The starting design is a nanobody (VHH) of 120 residues, modelled against an archaeal HEPN domain-containing protein. It sits across a target helix and the loop that follows, using its framework as well as its three binding loops, CDR1, CDR2 and CDR3.

Target sequence: MDWRECYKKGFVKEISWDKGKFTSFLEIKESKIEAAEVLPEKFYYSKITLLYDALRILLEIIALKNGYKIYNHECYTAFLKEILNLSREADEFDKIRKIRNSINYYGKKISIEEGKLVIKKIKELIKRFENFIEI

Starting nanobody: QVQLVESGGGMVQPGGSLRLSCAASGFTLSRYDNSWVRRAPGKGPEWVSTIDDDTGSTSYADSVKGRFTISRDNAKNTLYLQMNSLKPEDTALYYCATFKLVNGEIYAHWGQGTQVTVSS

The two are predicted to dock like this:
Amino acid sequence: MDWRECYKKGFVKEISWDKGKFTSFLEIKESKIEAAEVLPEKFYYSKITLLYDALRILLEIIALKNGYKIYNHECYTAFLKEILNLSREADEFDKIRKIRNSINYYGKKISIEEGKLVIKKIKELIKRFENFIEI
Amino acid sequence: QVQLVESGGGMVQPGGSLRLSCAASGFTLSRYDNSWVRRAPGKGPEWVSTIDDDTGSTSYADSVKGRFTISRDNAKNTLYLQMNSLKPEDTALYYCATFKLVNGEIYAHWGQGTQVTVSS
Repeated sequence: MDWRECYKKGFVKEISWDKGKFTSFLEIKESKIEAAEVLPEKFYYSKITLLYDALRILLEIIALKNGYKIYNHECYTAFLKEILNLSREADEFDKIRKIRNSINYYGKKISIEEGKLVIKKIKELIKRFENFIEI
Repeated sequence: QVQLVESGGGMVQPGGSLRLSCAASGFTLSRYDNSWVRRAPGKGPEWVSTIDDDTGSTSYADSVKGRFTISRDNAKNTLYLQMNSLKPEDTALYYCATFKLVNGEIYAHWGQGTQVTVSS
């Protein structure tokens, strides 16, 4: 789904800057990351959920700074690719989103070793976006 | 009255060793996963090591593997962390924690922490 289609379907709205939302989202994102960091590796499904939520909130912060509210996770891929010209990062996010969906909605089981790799990928992408927007 | 009390922290030179203890009261440690978690100055929490409630298997963060050893004495209801070859980056407040997954929810107990400082 491209950016124009996301608009047409009502998954994107233009919004004004809101410092209160920015501050709240940042605090919640950090809380999700810290919760994931304290859990033992055997809880890798929970760690993946927490870190994906943090990644999505980070993208919501980036969208807010660019004047958008995005209601659909797939439309964050279009936002990154078409608005921010971050095609590589968009493709990485899209892969992570599909993995998270396969676990959460289709009951896909993964091993602890696969889980550790997914966690590493999510953490790398979070760090890349944090450095990119200087937070 | 559930309580976890850490001890054994202190100041040590790089390359030195320390043994941390965590005495539990009001519950049985071996019925939970037991972990050490540390918080370095100005940083968020970092999982260090866990001993599993079912198997007694041990696991370690990559940063401490080969240097730290977790163990539990069930008769004393006490968790230990033997820390060898200490580095300045190991400087942190070390917490004893327990975790149990019940019906999709994670239940946790935490101690107050013991300070470890590694400096020349």

Every structure and binding effect described here comes from computation, and none has been measured. Residues are numbered sequentially along each chain, without an antibody numbering scheme.

The binder's framework residues Val37, Pro45 and Trp110 gather around target Val38, while its Trp47 makes a backbone hydrogen bond with target Glu37. Binder Thr50, Phe99 and Ile106 together cover the target loop's Leu39, Pro40 and Phe43. Binder Asp33 and Asp52 both form salt bridges with target Lys42.

## Round 1: I106L

Q: What happens when I106L exchanges a CDR3 isoleucine for its isomer?

A: The variant is predicted to bind more weakly than the starting design, which remains the running best. Binder Ile106 rests against target Leu39 and Phe43, whereas the leucine variant cannot be placed reliably. The two side chains are equal in size, so branching next to the backbone may matter here.

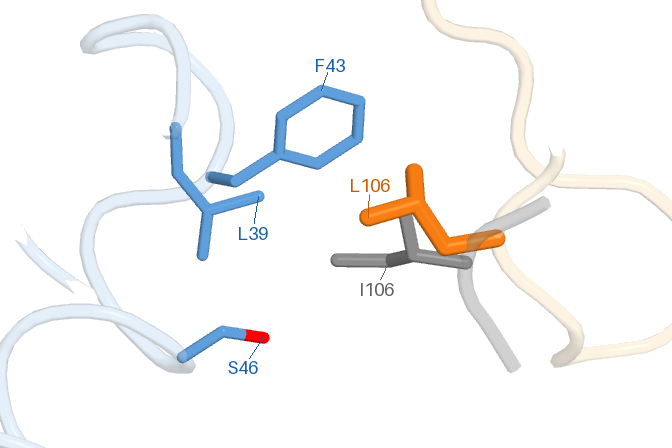
I106L beside target Leu39, Phe43 and Ser46, with the old side chain in gray, the new one in orange and target residues in blue. Each close-up shows one of several predicted models, with close polar atoms joined by dashes; only those that persist from model to model count as bonds in the text.

## Round 2: L101F

Q: How does an aromatic ring fare in CDR3, with L101F?

A: Predicted binding is far weaker, and leucine stays. Binder Leu101 only grazes target Phe43. Two rings might have stacked, but no dependable arrangement emerges, and that faint original contact does not explain so large a loss.

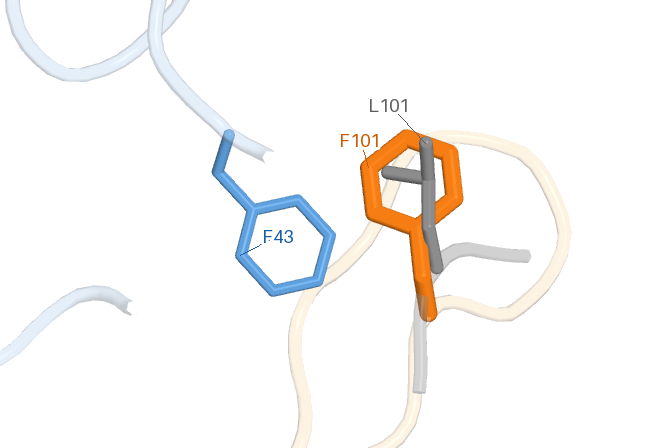
L101F next to target Phe43.

## Round 3: Y107E

Q: What follows when Y107E puts a negative charge in CDR3?

A: Predicted binding is about the same, and the mutation is not kept. Neither side chain touches the target consistently. Elsewhere, binder Trp47 loses its backbone hydrogen bond to target Glu37 and its contact with Glu41, at no evident overall cost.

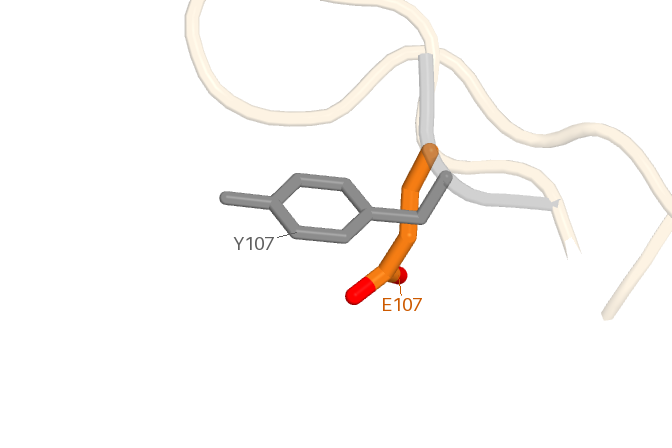
Y107E, with no target residue near enough to draw.

## Round 4: S35Q

Q: S35Q lengthens a polar side chain in CDR1; with what result?

A: This design is predicted to bind far more weakly and is set aside. Binder Ser35 just brushes target Pro40, and with glutamine the complex has no well-defined geometry. There may be too little room for the longer side chain.

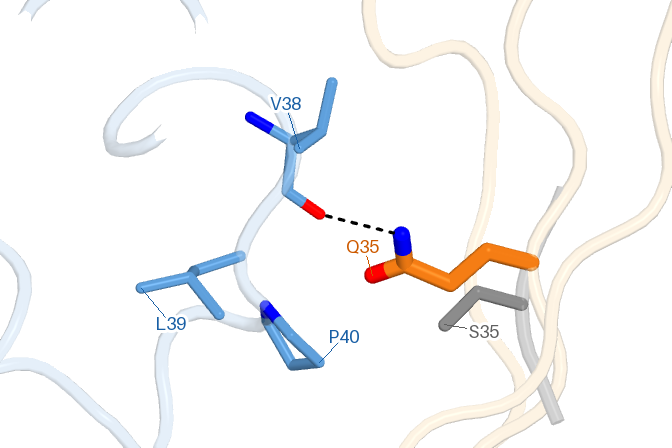
S35Q with target Val38, Leu39 and Pro40.

## Round 5: D52Y

Q: What if D52Y trades a CDR2 acid for tyrosine?

A: The nanobody is expected to bind more weakly, so aspartate remains. Binder Asp52 pairs with the positive charge of target Lys42, a salt bridge that neutral tyrosine cannot form. That is a plausible cause, although the variant's placement is uncertain.

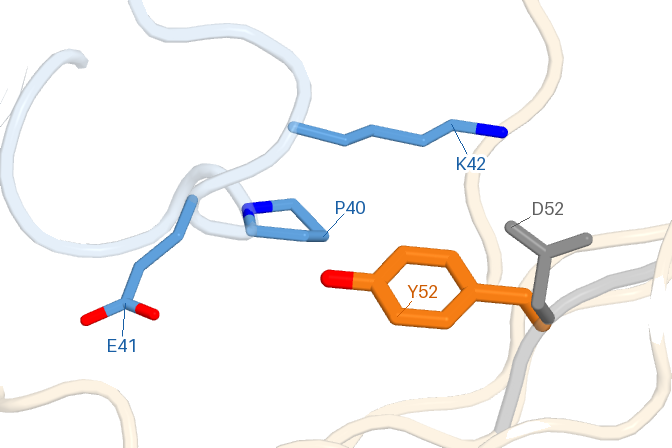
D52Y near target Pro40, Glu41 and Lys42.

## Round 6: T50V

Q: What comes of replacing a hydroxyl with a methyl group in CDR2, through T50V?

A: Modelled binding becomes far weaker, and the running best stands. Binder Thr50 lies against target Pro40, while the valine variant finds no convincing fit. Valine has nearly the same shape, which suggests a role for the hydroxyl that the contacts do not reveal.

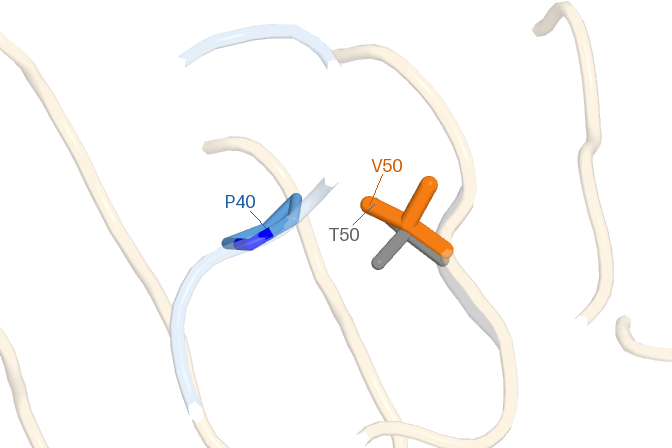
T50V beside target Pro40.

## Round 7: N103D

Q: N103D turns a CDR3 amide into an acid; how does the design respond?

A: It is predicted to bind more weakly, and the mutation is dropped. Binder Asn103 has no lasting partner on the target, and the variant's position is unresolved, so the contacts leave this loss unexplained.

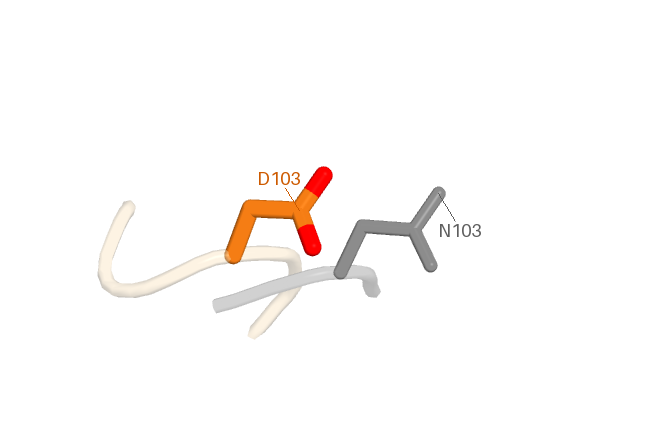
N103D laid onto the earlier design's pose, with no target residue close enough to show.

## Round 8: D52W

Q: And if D52W brings the largest side chain into CDR2?

A: The variant is predicted to bind far more weakly and is discarded. It cannot be positioned with confidence, but tryptophan, like tyrosine, must give up the salt bridge to target Lys42. Its greater bulk may account for the larger penalty.

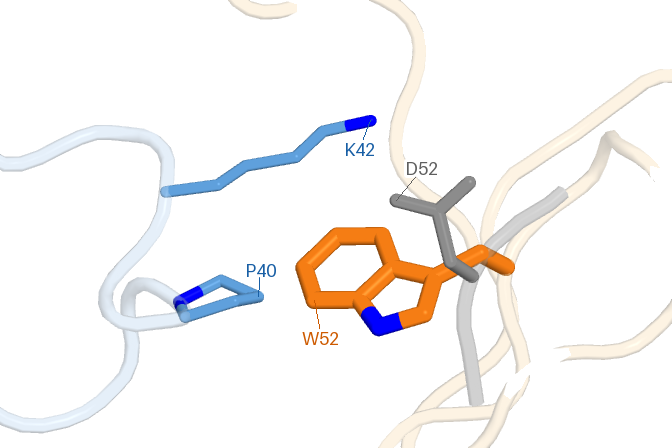
D52W with target Pro40 and Lys42.

## Round 9: D33F

Q: What happens when D33F replaces a CDR1 acid with phenylalanine?

A: This design is predicted to bind far more tightly and becomes the running best. Binder Asp33 touched target Lys42 and formed a salt bridge with it; Phe33 instead lies against target Phe43.

The wider interface shifts too. Binder Ser35 gains a hydrogen bond to the backbone of target Val38, and binder Arg39 gains a salt bridge with target Glu30. Binder Pro45 trades target Val38 for Ile33, while binder Trp47 loses its backbone hydrogen bond to target Glu37. The gain may reflect both the covering of a hydrophobic ring and this altered seating.

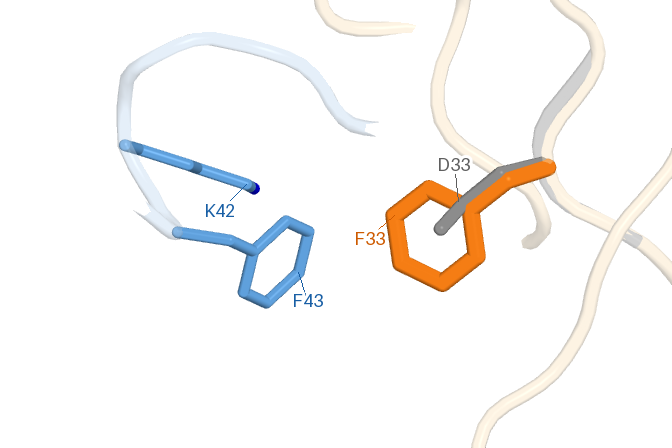
D33F with target Lys42 and Phe43, the old binder laid onto the new pose.

## Round 10: S35W

Q: With Phe33 carried forward, what does nearby S35W do?

A: Computed binding is far weaker than for the running best, so serine stays. Binder Ser35 now hydrogen-bonds to the backbone of target Val38. Tryptophan probably cannot fit such a close approach, and the variant yields no trustworthy complex.

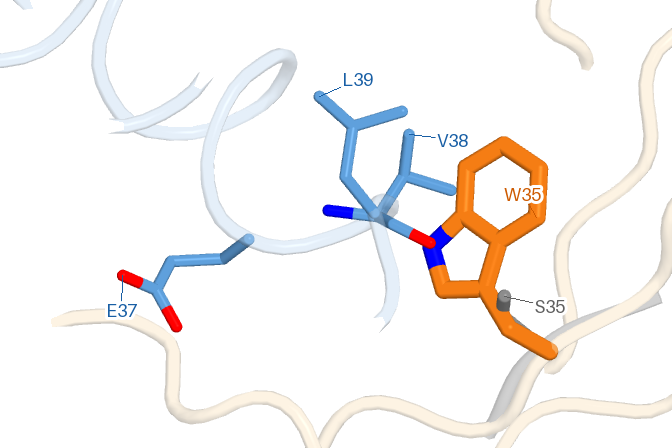
S35W laid onto the earlier design's pose, with target Glu37, Val38 and Leu39.

## Round 11: L101W

Q: How does tryptophan fare in CDR3, with L101W?

A: Predicted binding is essentially unchanged, and leucine is retained. Binder Leu101 now rests on target Phe43; tryptophan keeps that contact and also reaches target Leu39, without evident benefit. Size alone therefore seems unlikely to explain the earlier L101F result, though that mutation was made before Phe33 was present.

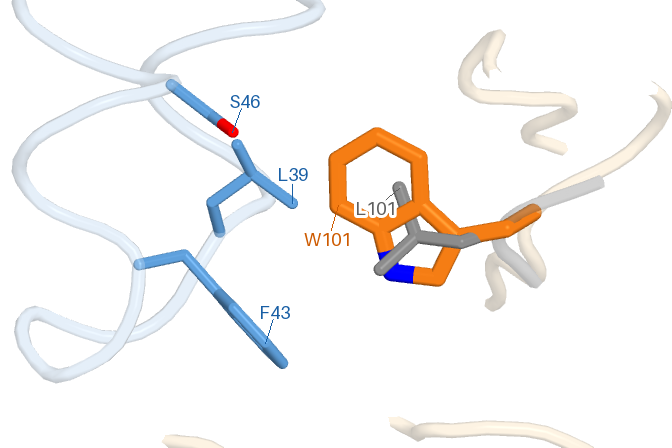
L101W among target Leu39, Phe43 and Ser46.

## Round 12: T28A

Q: What is the effect of trimming a CDR1 side chain with T28A?

A: The design is expected to bind about as tightly, and the running best is unchanged. Neither threonine nor alanine makes a steady contact, consistent with a position outside the interface.

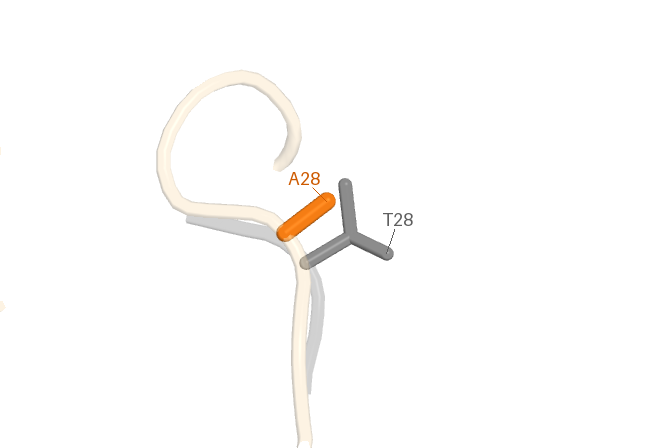
T28A, with no target residue within drawing range.

## Round 13: I106V

Q: I106V removes one carbon from a CDR3 side chain; what follows?

A: The variant is predicted to bind more tightly, and Val106 joins Phe33 in the running best. Binder Ile106 touched target Leu39, while valine touches both Leu39 and Ala35. Unlike leucine, valine keeps isoleucine's branch next to the backbone, and its smaller size may let CDR3 settle closer to the helix.

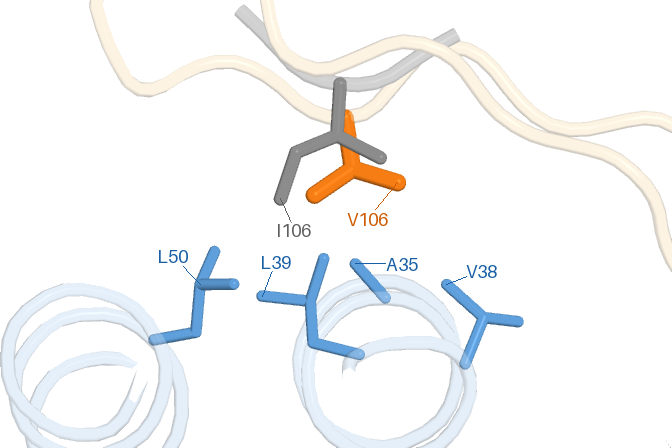
I106V with target Ala35, Val38, Leu39 and Leu50.

## Round 14: F99W

Q: What if F99W enlarges an aromatic residue in CDR3?

A: The nanobody is predicted to bind far more weakly, so phenylalanine stays. Both rings contact target Val38, Leu39, Pro40 and Phe43. Tryptophan adds a hydrogen bond to the Val38 backbone, while binder Pro45 loses touch with target Glu34. The larger ring may disturb the seating, but these contacts hardly explain the size of the drop.

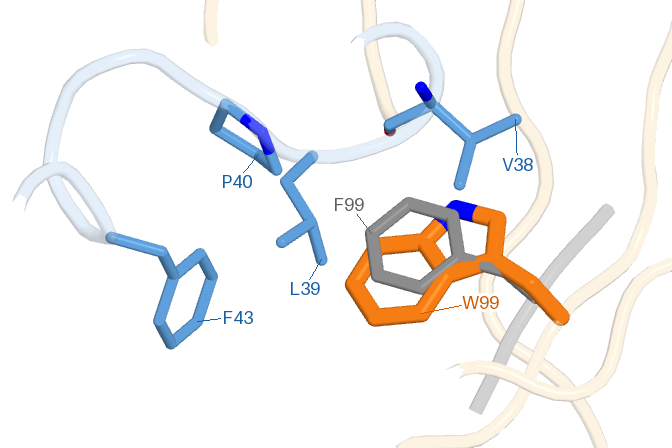
F99W against target Val38, Leu39, Pro40 and Phe43.

## Round 15: S59V

Q: S59V makes a CDR2 position hydrophobic; with what outcome?

A: Modelled binding is weaker, and the mutation is left behind. Serine and valine both merely skim target Pro40, so the contacts offer no clear reason.

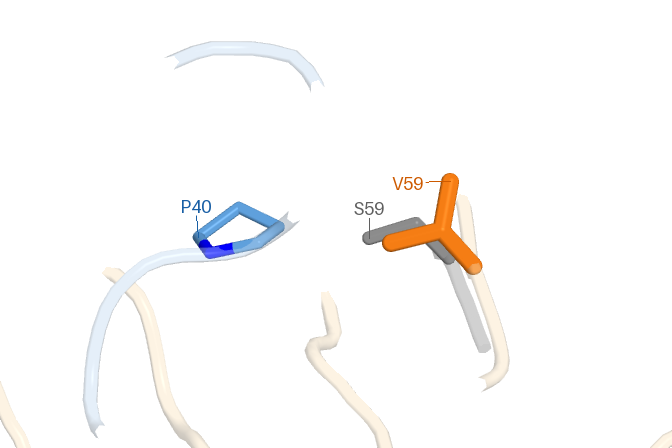
S59V near target Pro40.

## Round 16: S35L

Q: What does leucine do in CDR1, through S35L?

A: This variant is predicted to bind far more weakly and is not kept. Binder Ser35 nestles against target Val38 and hydrogen-bonds to its backbone, whereas the leucine variant has no settled placement. Glutamine, tryptophan and leucine differ in chemistry but are all larger than serine, which points to limited space.

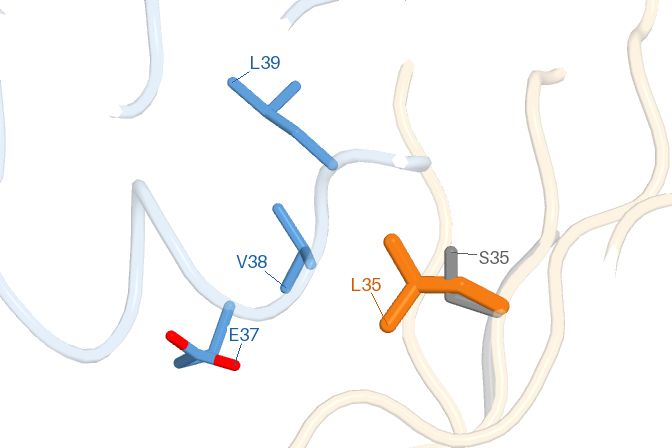
S35L laid onto the earlier design's pose, with target Glu37, Val38 and Leu39.

## Round 17: R31D

Q: What happens when R31D reverses a charge in CDR1?

A: Predicted binding stays about level, and arginine remains. Neither residue engages the target consistently, which probably explains the indifference to charge.

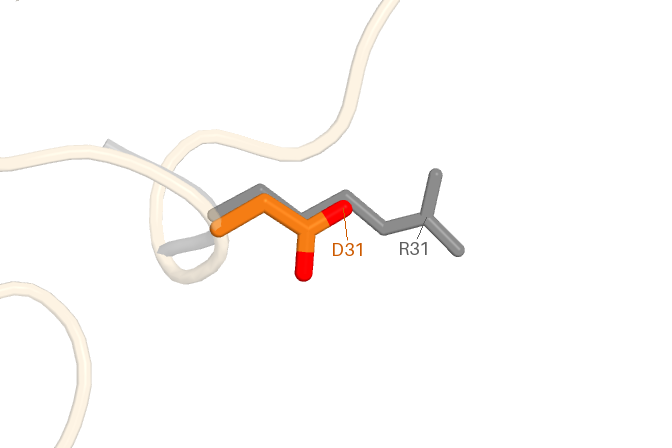
R31D, with no target residue close enough to appear.

## What this target wants

The best design overall carries D33F and I106V. It is predicted to bind far more tightly than the start, and its interface is modelled with confidence.

Final nanobody: QVQLVESGGGMVQPGGSLRLSCAASGFTLSRYFNSWVRRAPGKGPEWVSTIDDDTGSTSYADSVKGRFTISRDNAKNTLYLQMNSLKPEDTALYYCATFKLVNGEVYAHWGQGTQVTVSS

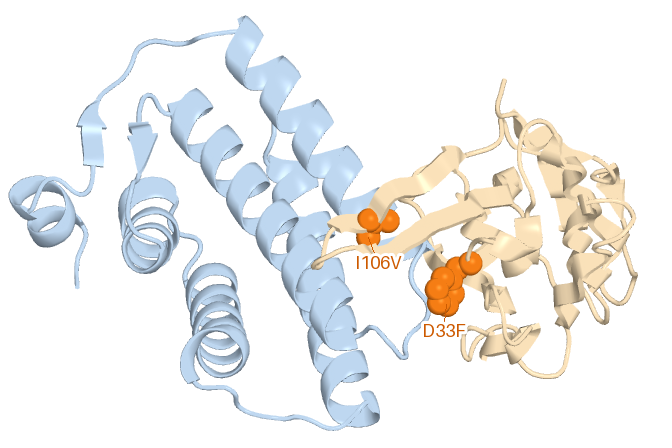
The whole final complex, with the target in pale blue, the binder in pale orange and the side chains from D33F and I106V as orange spheres.

The predictions favor well-fitted hydrophobic cover for target Ala35, Val38, Leu39, Pro40 and Phe43. On the binder, that means phenylalanine at 33 and 99, compact valine at 106, and leucine at 101, where tryptophan also appears tolerated. They also favor keeping particular polar residues on the binder: small Ser35 for the backbone of target Val38, Thr50 against target Pro40, and negatively charged Asp52 for target Lys42.

The binder's framework completes the modelled interface. Its Val37, Pro45, Trp47 and Trp110 lie along the helix and loop, its Arg39 pairs with target Glu30 and Glu34, and its Asp62 pairs with target Lys116. Binder Lys43, Asp62 and Lys65 also sit near like charges, at target Lys127, Glu41 and Lys116 respectively. None of these framework positions was varied, so their preferences remain open.

The predictions argue against extra bulk at binder positions 35 and 99, aromatic rings at 52, valine at 50 or 59, and, at least in the starting design, L101F, N103D and I106L. They favor side chains that fit the available space, since an added contact does not by itself bring tighter predicted binding.